# Mutational analysis of a minibinder against a DUF4625 domain-containing protein

The target was a DUF4625 domain-containing protein from Flavobacteriaceae.

Target sequence: MKTKLFIGLIAIALCTTSCKTTIPAMDSIDPTFFLKVTNVPDIEVDENFSDSNVVYLERDATFNILFSGKDDGGVQEVRWELPTNDVLEVVDDLPGNWVELPGTISMRTFRNQGDMSDPRSSILYGGEIIPRGNSLGVQDVVFTFTITDFNGNTTVKPITIRINPDRTEIGPR

Starting binder sequence: MKFKEEELQKIVEKYFPGKLTLKAEDEFSKEYPDLEPFFQKNDKDPYDQVVIKDKKTGEFLIFKVEK

Modelled complex:
């Protein structure tokens, strides 16, 4: 009878130590995102941008883009998947701590990483692009943004860019 | 924007050079709840960048801050 109580106390102690590792649900908040074309009025998109809309960018025009991932718990990484340079020219060398990862024949990947020992609520990109396309008409390409926080939450945001001869605006497909 | 660009530059410089921590961002947000900061740390250049969004107007202003 007394021996069973002793064994029960040991099992309870082991269970309580395992149960202490649960992370609160508030740490599951996904990162947010914005993209702005700063030299054109009224072109700003965020994580809620509808898949039924596209960003029209005029071929051969220069655009200043600004985008960021944000998370109150700290941003671990932002990735930008984009077309190759013959389709979308990235004018300058990558700013700040941005680097290019290995891509594919049709896709480039840029990445910037946060530091867990000195976390920041945002990671920002600023730079110039020129949509070139590889056809004379309309060409759709996709920017895919991936934002990861230090709690493993992720936002993936694909945005269709319609390279076209004469429109610069947000509009329906 | 409630602030002139020069005034906002001084506010940004108060909170963010050498203090780019979640704590500094939290303190900024408490004092300026209508503004949202975004930051690019740059280990290669003599400055970092801060973008301030006005939540009410949707305006963005870009600032350089000394390290």
């Amino acid at each position: 009878m007394k021996t069973k109580l002793f064994i029960g106390l040991i099992a309870i102690a082991l269970c309580t130590t395992s149960c202490k590792t649960t992370i609160p649900a508030m740490d599951s908040i996904d990162p947010t995102f914005f993209l702005k074309v700063t030299n054109v009025p009224d072109i700003e998109v965020d994580e809620n941008f509808s898949d039924s809309n596209v960003v029209y960018l005029e071929r051969d025009a220069t655009f200043n883009i600004l985008f960021s991932g944000k998370d109150d718990g700290g941003v671990q990484e932002v990735r930008w998947e984009l077309p190759t340079n013959d389709v979308l020219e990235v004018v300058d060398d990558l700013p700040g701590n941005w680097v290019e990862l290995p891509g594919t024949i049709s896709m480039r990947t840029f990445r910037n990483q946060g530091d867990m020992s000195d976390p920041r609520s945002s990671i920002l990109y600023g730079g110039e692009i020129i949509p070139r396309g590889n056809s004379l008409g309309v060409q759709d390409v996709v920017f895919t943004f991936t934002i990861t926080d230090f709690n493993g939450n992720t936002t993936v945001k694909p945005i269709t860019i319609r390279i076209n001869p004469d429109r610069t605006e947000i509009g329906p497909r | 924007m409630k602030f002139k660009e020069e005034e906002l530059q001084k506010i940004v410089e108060k909170y963010f050079p050498g203090k780019l921590t979640l704590k500094a961002e939290d303190e900024f947000s408490k004092e300026y709840p209508d503004l949202e900061p975004f930051f690019q740390k740059n280990d290669k250049d003599p400055y970092d960048q801060v973008v301030i969004k006005d939540k009410k107007t949707g305006e963005f202003l870009i600032f350089k801050v000394e390290k």

All structures and outcomes described here were computed rather than measured, and real binding may differ.

## 1. F60L

Modeling suggested that, with F60L, the binder retained its affinity for the target. Binder Phe60, in the third strand, had packed against target Phe34 and Lys36. Leucine kept only the Lys36 contact and the binder shifted, so the aromatic ring appeared dispensable. The parent sequence was kept, as it was whenever a mutant brought no predicted gain.

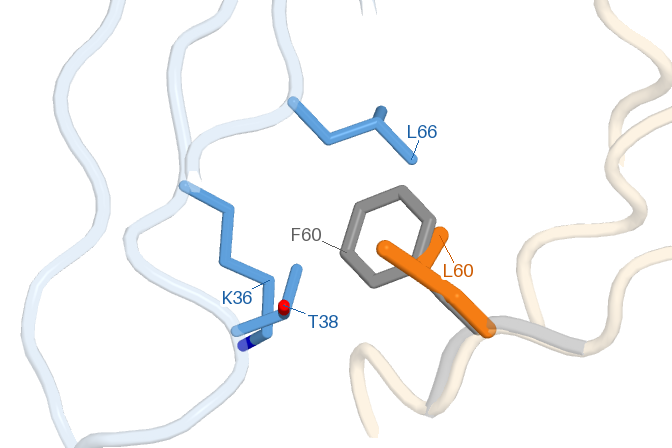
F60L near target Lys36, Thr38 and Leu66, with the old binder superposed on the new pose (old side chain gray, new orange, target residues blue). Only one of the repeated predictions is pictured each time, with dashes for its possible hydrogen bonds; only those that persist from model to model count as bonds in the text.

## 2. D43L

D43L appeared to leave predicted affinity lower. Binder Asp43, in a loop, had rested against target Asn97 and hydrogen-bonded to it through both backbone and side chain. The mutant could not be placed reliably on the target, perhaps because a leucine side chain cannot form hydrogen bonds.

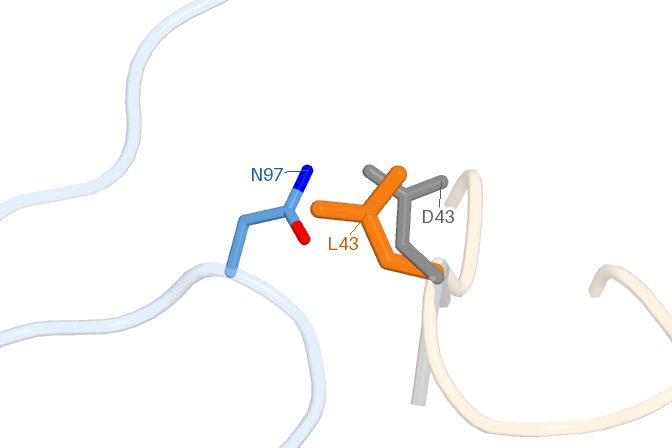
D43L beside target Asn97.

## 3. E25F

Compared with the parent sequence, E25F was predicted to bind worse. Binder Glu25, in the second helix, had hydrogen-bonded to the backbone and side chain of target Ser121. No dependable binding mode emerged with phenylalanine, whose bulky nonpolar ring probably suited this polar site poorly.

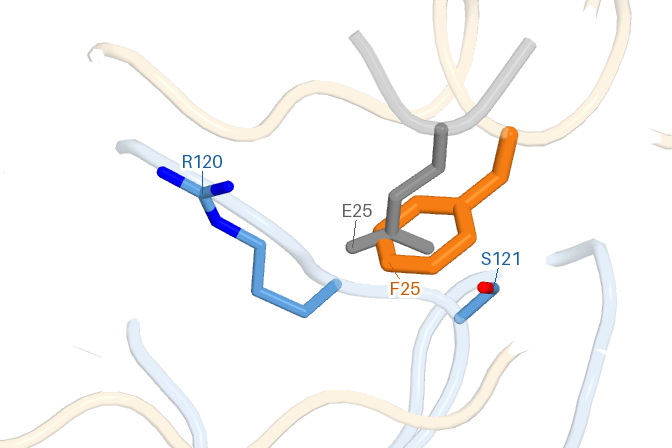
E25F near target Arg120 and Ser121.

## 4. L20M

The calculations suggested that the binder kept its affinity upon L20M. Binder loop residue Leu20 had packed against target Arg120, whereas methionine met it through a backbone hydrogen bond. Binder Glu25 also traded part of its contact with target Ser121 for a salt bridge to target Lys70. These exchanges apparently balanced.

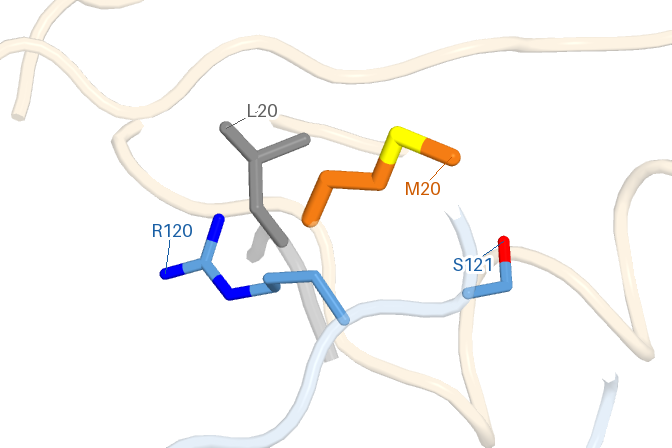
L20M near target Arg120 and Ser121.

## 5. K41F

K41F seemed to leave predicted affinity where it was. Binder Lys41, in a loop, had formed a salt bridge with target Asp118. Phenylalanine instead lay against target Arg120 and made a main-chain hydrogen bond with target Asn97, which may have compensated. Binder Glu25 again turned toward target Lys70.

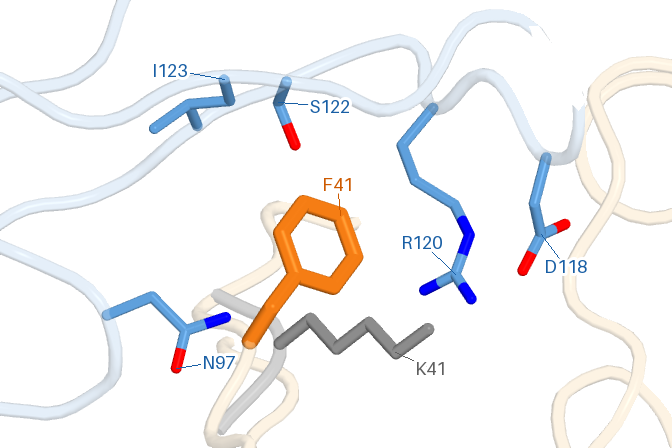
K41F among target Asn97, Asp118 and Arg120.

## 6. K41H

K41H was expected to bind about as well as the parent sequence. Histidine lost the salt bridge and only grazed target Gly96, Asn97 and Arg120, while binder Glu25 made the same switch to target Lys70. The bridge to target Asp118 therefore seemed nonessential.

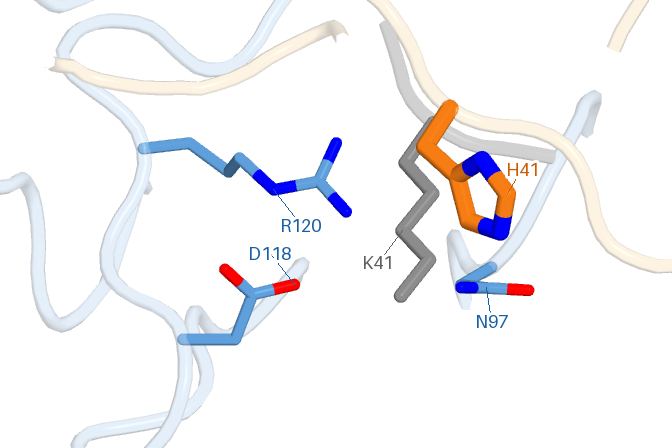
K41H among target Asn97, Asp118 and Arg120.

## 7. P37D

Modeling indicated that, with P37D, the binder lost a great deal of affinity. Binder Pro37, in the first strand, had hydrogen-bonded through its backbone to target Lys70, and the mutant had no convincing placement. Aspartate can make the same backbone bond, so that contact alone did not explain the loss.

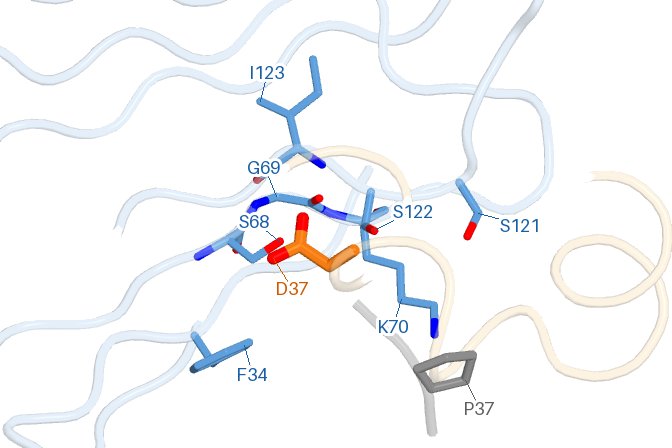
P37D superposed on the parent's pose, near target Phe34, Lys70 and Ser122.

## 8. P37Q

P37Q appeared to leave computed affinity unchanged. Glutamine preserved the backbone bond to target Lys70, although binder Phe39 lost its main-chain bond with target Leu124. Proline itself was thus not required, and the trouble with aspartate may have been its charge or its short polar side chain.

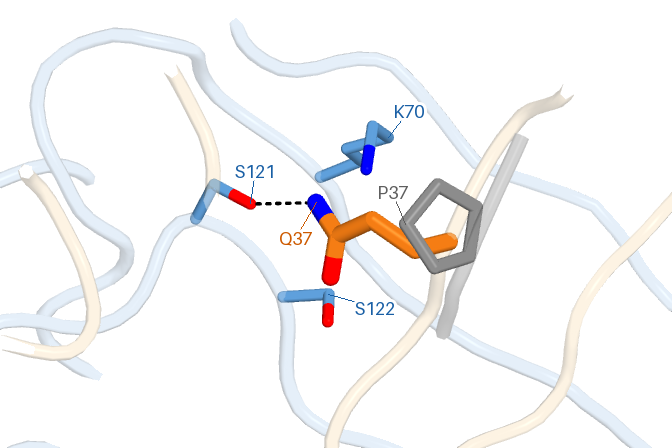
P37Q near target Lys70, Ser121 and Ser122.

## 9. F38Y

Relative to the parent sequence, F38Y was predicted to bind about equally well. Binder Phe38, in the first strand, had lain across target Phe34, Ser68, Lys70 and Ser122. Tyrosine kept all but the Lys70 contact, suggesting that the ring did the packing and the hydroxyl added little.

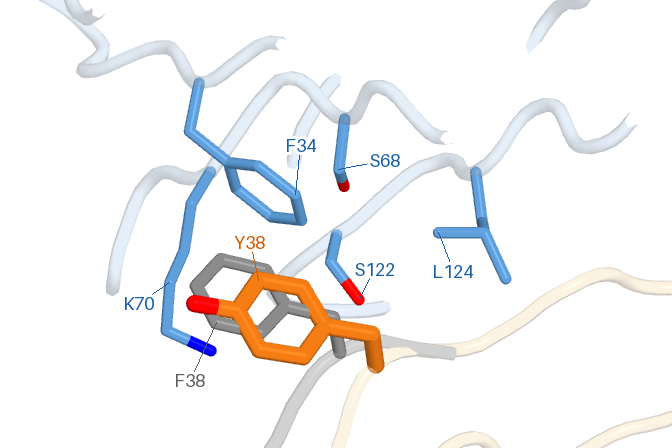
F38Y against target Phe34, Ser68, Lys70 and Ser122.

## 10. F60M

According to the model, the binder retained its affinity upon F60M. Methionine packed against target Phe34 and Lys36, as phenylalanine had. As with leucine, a sizable nonpolar side chain seemed sufficient.

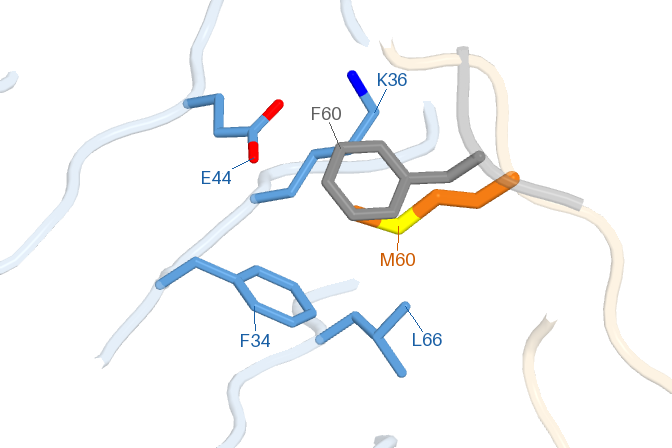
F60M near target Phe34, Lys36, Glu44 and Leu66.

## 11. E36K

E36K seemed to lower predicted affinity. Binder Glu36, in the first strand, had packed against target Lys70 and formed a salt bridge with it. Reversing the charge probably turned attraction into repulsion, and the mutant's position on the target became uncertain.

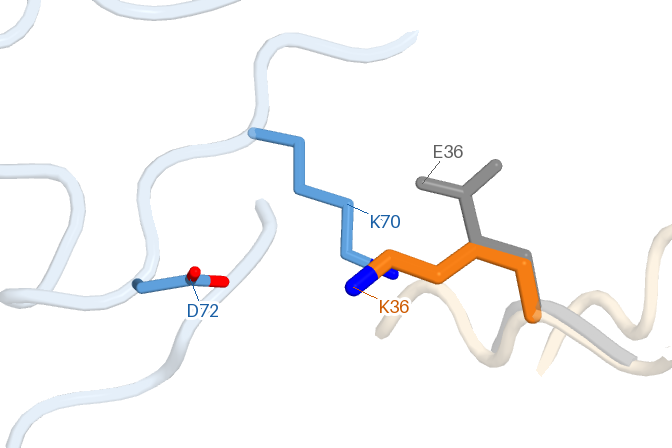
E36K superposed on the parent's pose, near target Lys70 and Asp72.

## 12. Q40E

Q40E was predicted to bind better than the parent sequence. Glutamate packed against target Leu124 from the first strand, just as glutamine had, and the differences lay elsewhere. Binder Glu25 gained a salt bridge to target Lys70 at the expense of some contact with target Ser121. Binder Lys41 exchanged its bridge to target Asp118 for packing on target Arg120.

Similar rearrangements had accompanied neutral mutations, so the contacts did not clearly explain the gain. This mutant became the parent sequence.

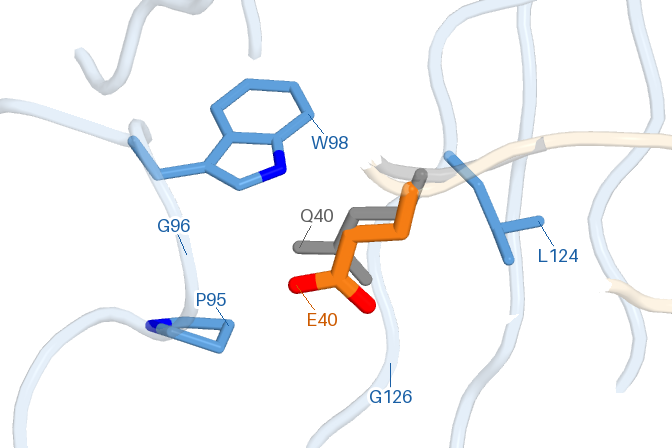
Q40E near target Gly96, Trp98 and Leu124.

## 13. L22Q

Modeling suggested that adding L22Q cost the binder affinity. Binder Leu22, in the second helix, had packed against target Pro119, Arg120 and Ser121, with a main-chain hydrogen bond to Pro119. Glutamine instead bonded to the backbone of target Asp72. Binder Glu25 regained its contacts with target Ser121, but this apparently could not offset losing leucine's hold on the loop.

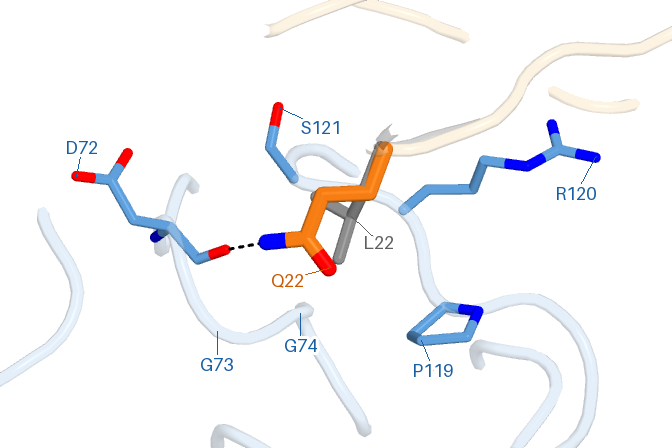
L22Q near target Asp72, Pro119, Arg120 and Ser121.

## 14. D43T

D43T appeared to reduce computed affinity. Aspartate had hydrogen-bonded to target Asn97, and with threonine no reliable complex emerged. Since both leucine and polar threonine fell short, the site probably depended on aspartate's particular geometry or charge.

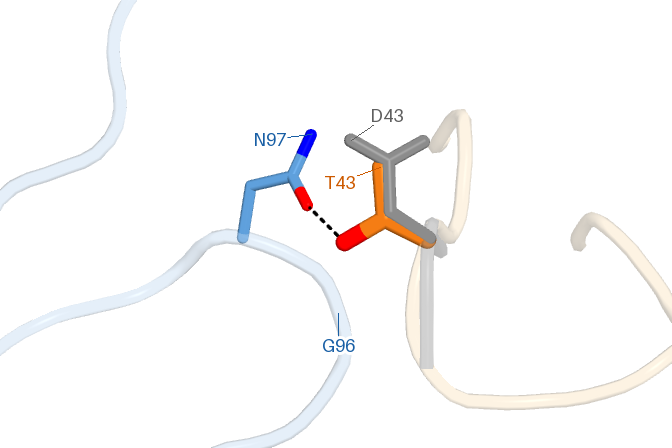
D43T beside target Gly96 and Asn97.

## 15. F60S

Against the parent sequence, F60S was expected to bind worse. In this parent, binder Phe60 covered target Phe34, Lys36, Glu44 and Leu66, whereas serine reached only Lys36. New backbone bonds, from binder Leu20 to target Arg120 and from binder Gly58 to target Lys36, did not compensate. Given the earlier tolerance of leucine and methionine, lost nonpolar bulk was the likely cause.

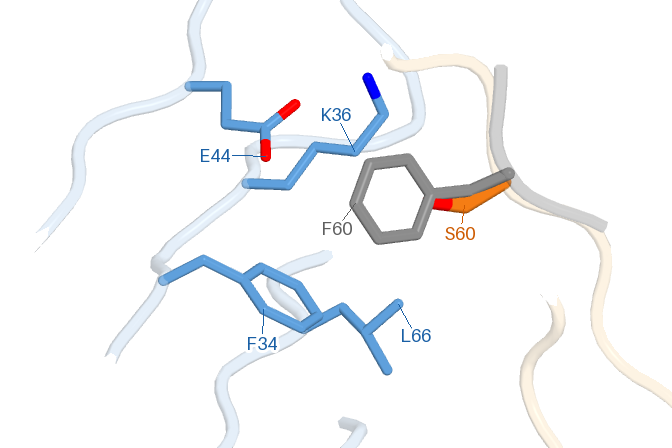
F60S near target Phe34, Lys36, Glu44 and Leu66.

## 16. L22D

The calculations indicated that affinity fell sharply upon L22D. Leucine had fitted against the target loop from Pro119 to Ser121, but the mutant found no well-defined position. Aspartate probably both removed nonpolar packing and brought a like charge near target Asp72.

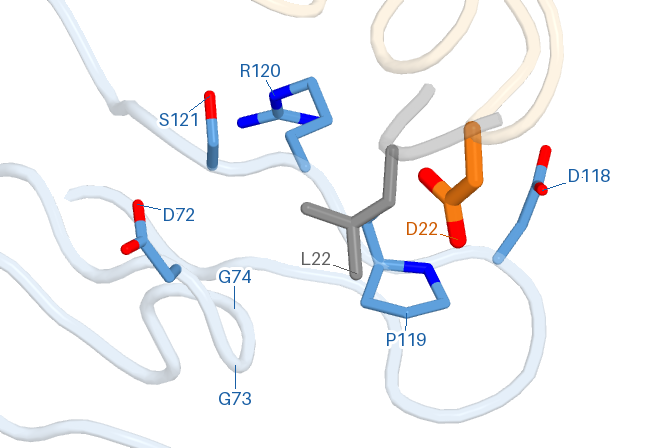
L22D superposed on the parent's pose, near target Asp72, Pro119 and Arg120.

## 17. L22F

L22F seemed to leave predicted affinity lower. Phenylalanine still touched target Pro119, Arg120 and Ser121 and also reached target Asp72, but the main-chain bond to Pro119 disappeared. Hydrophobicity alone was apparently insufficient, and the larger ring may have held the backbones apart.

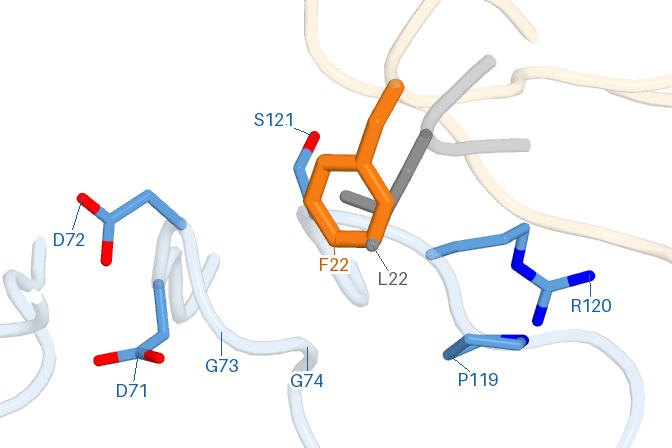
L22F near target Asp72, Pro119, Arg120 and Ser121.

## 18. T21I

Compared with the parent sequence, T21I was predicted to bind far better. Binder Thr21, in the second helix, had only brushed target Asp118 and Pro119. Isoleucine packed against target Asp118 and Arg120, and its backbone hydrogen-bonded to Asp118. Its greater nonpolar surface plausibly seated the helix more closely on this loop.

Elsewhere, binder Glu25 returned from target Lys70 to fuller contact with target Ser121, and binder Phe38 reached target Leu124. Target Lys70 also lost its packing with binder Glu36 and its bond to binder Pro37. The mutation was carried forward alongside Q40E.

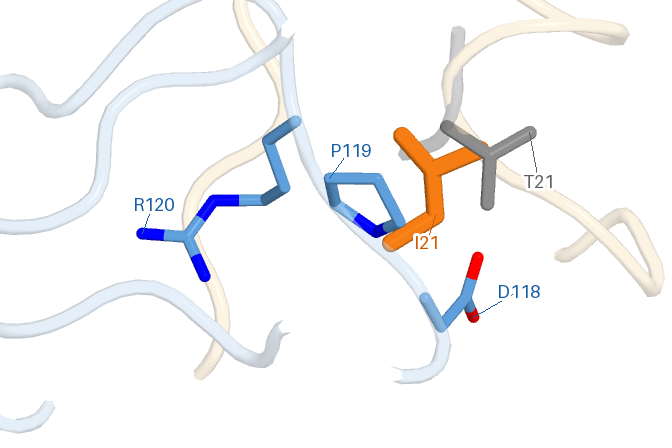
T21I beside target Asp118, Pro119 and Arg120.

## 19. F39Y

Modeling suggested that, with F39Y, the binder gained affinity. Binder Phe39, in the first strand, by now packed against target Arg120 and bonded to it through the backbone, and tyrosine did the same. Binder Leu20 gained packing on target Asp118, and binder Lys41 formed a salt bridge with target Asp115. The hydroxyl had no evident target partner, so its benefit may have been indirect. The mutation was retained.

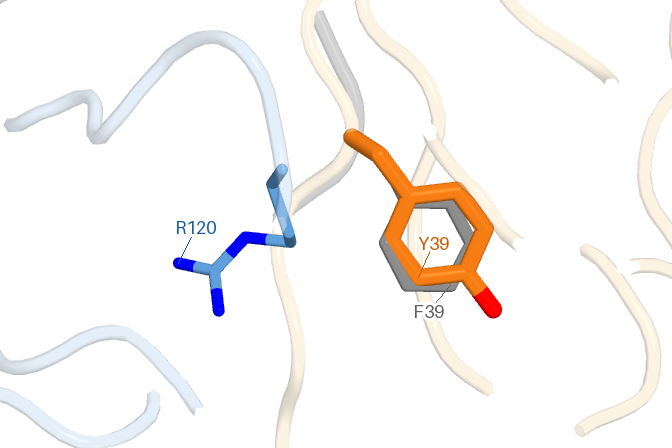
F39Y beside target Arg120.

## The final design and the target's preferences

The best design, T21I+F39Y+Q40E, was predicted to bind far better than the starting binder, and its interface was modeled with confidence.

Final binder sequence: MKFKEEELQKIVEKYFPGKLILKAEDEFSKEYPDLEPFYEKNDKDPYDQVVIKDKKTGEFLIFKVEK

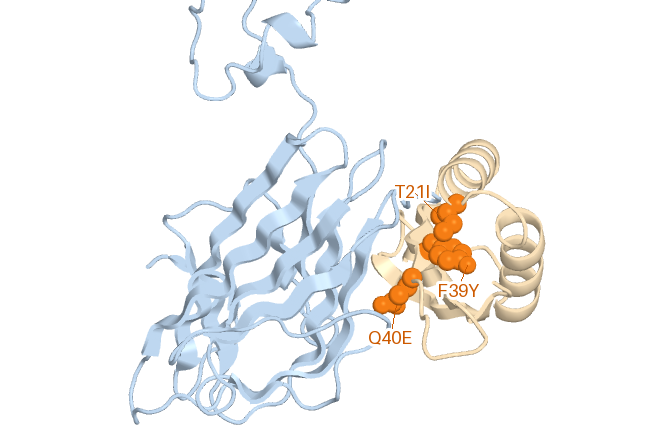
The final complex, with the target pale blue, the binder pale orange and the side chains of T21I+F39Y+Q40E as orange spheres.

The predictions favored close packing against the target loop from Asp118 to Ser121, supplied by the binder's aliphatic Ile21 and Leu22 and aromatic Tyr39. Over the target's strands, they favored an aromatic ring at binder position 38 and a sizable nonpolar residue at 60. Among polar groups, they favored binder Glu25 at target Ser121, binder Glu36 at target Lys70 and binder Asp43 at target Asn97, as well as glutamate at binder position 40, for less clear reasons. Binder positions 20 and 41 tolerated the substitutions tried in the starting sequence.

In the binder, the predictions disfavored polar, charged or oversized residues at 22, phenylalanine at 25, charge reversal at 36, aspartate at 37, leucine or threonine at 43, and a small polar residue at 60.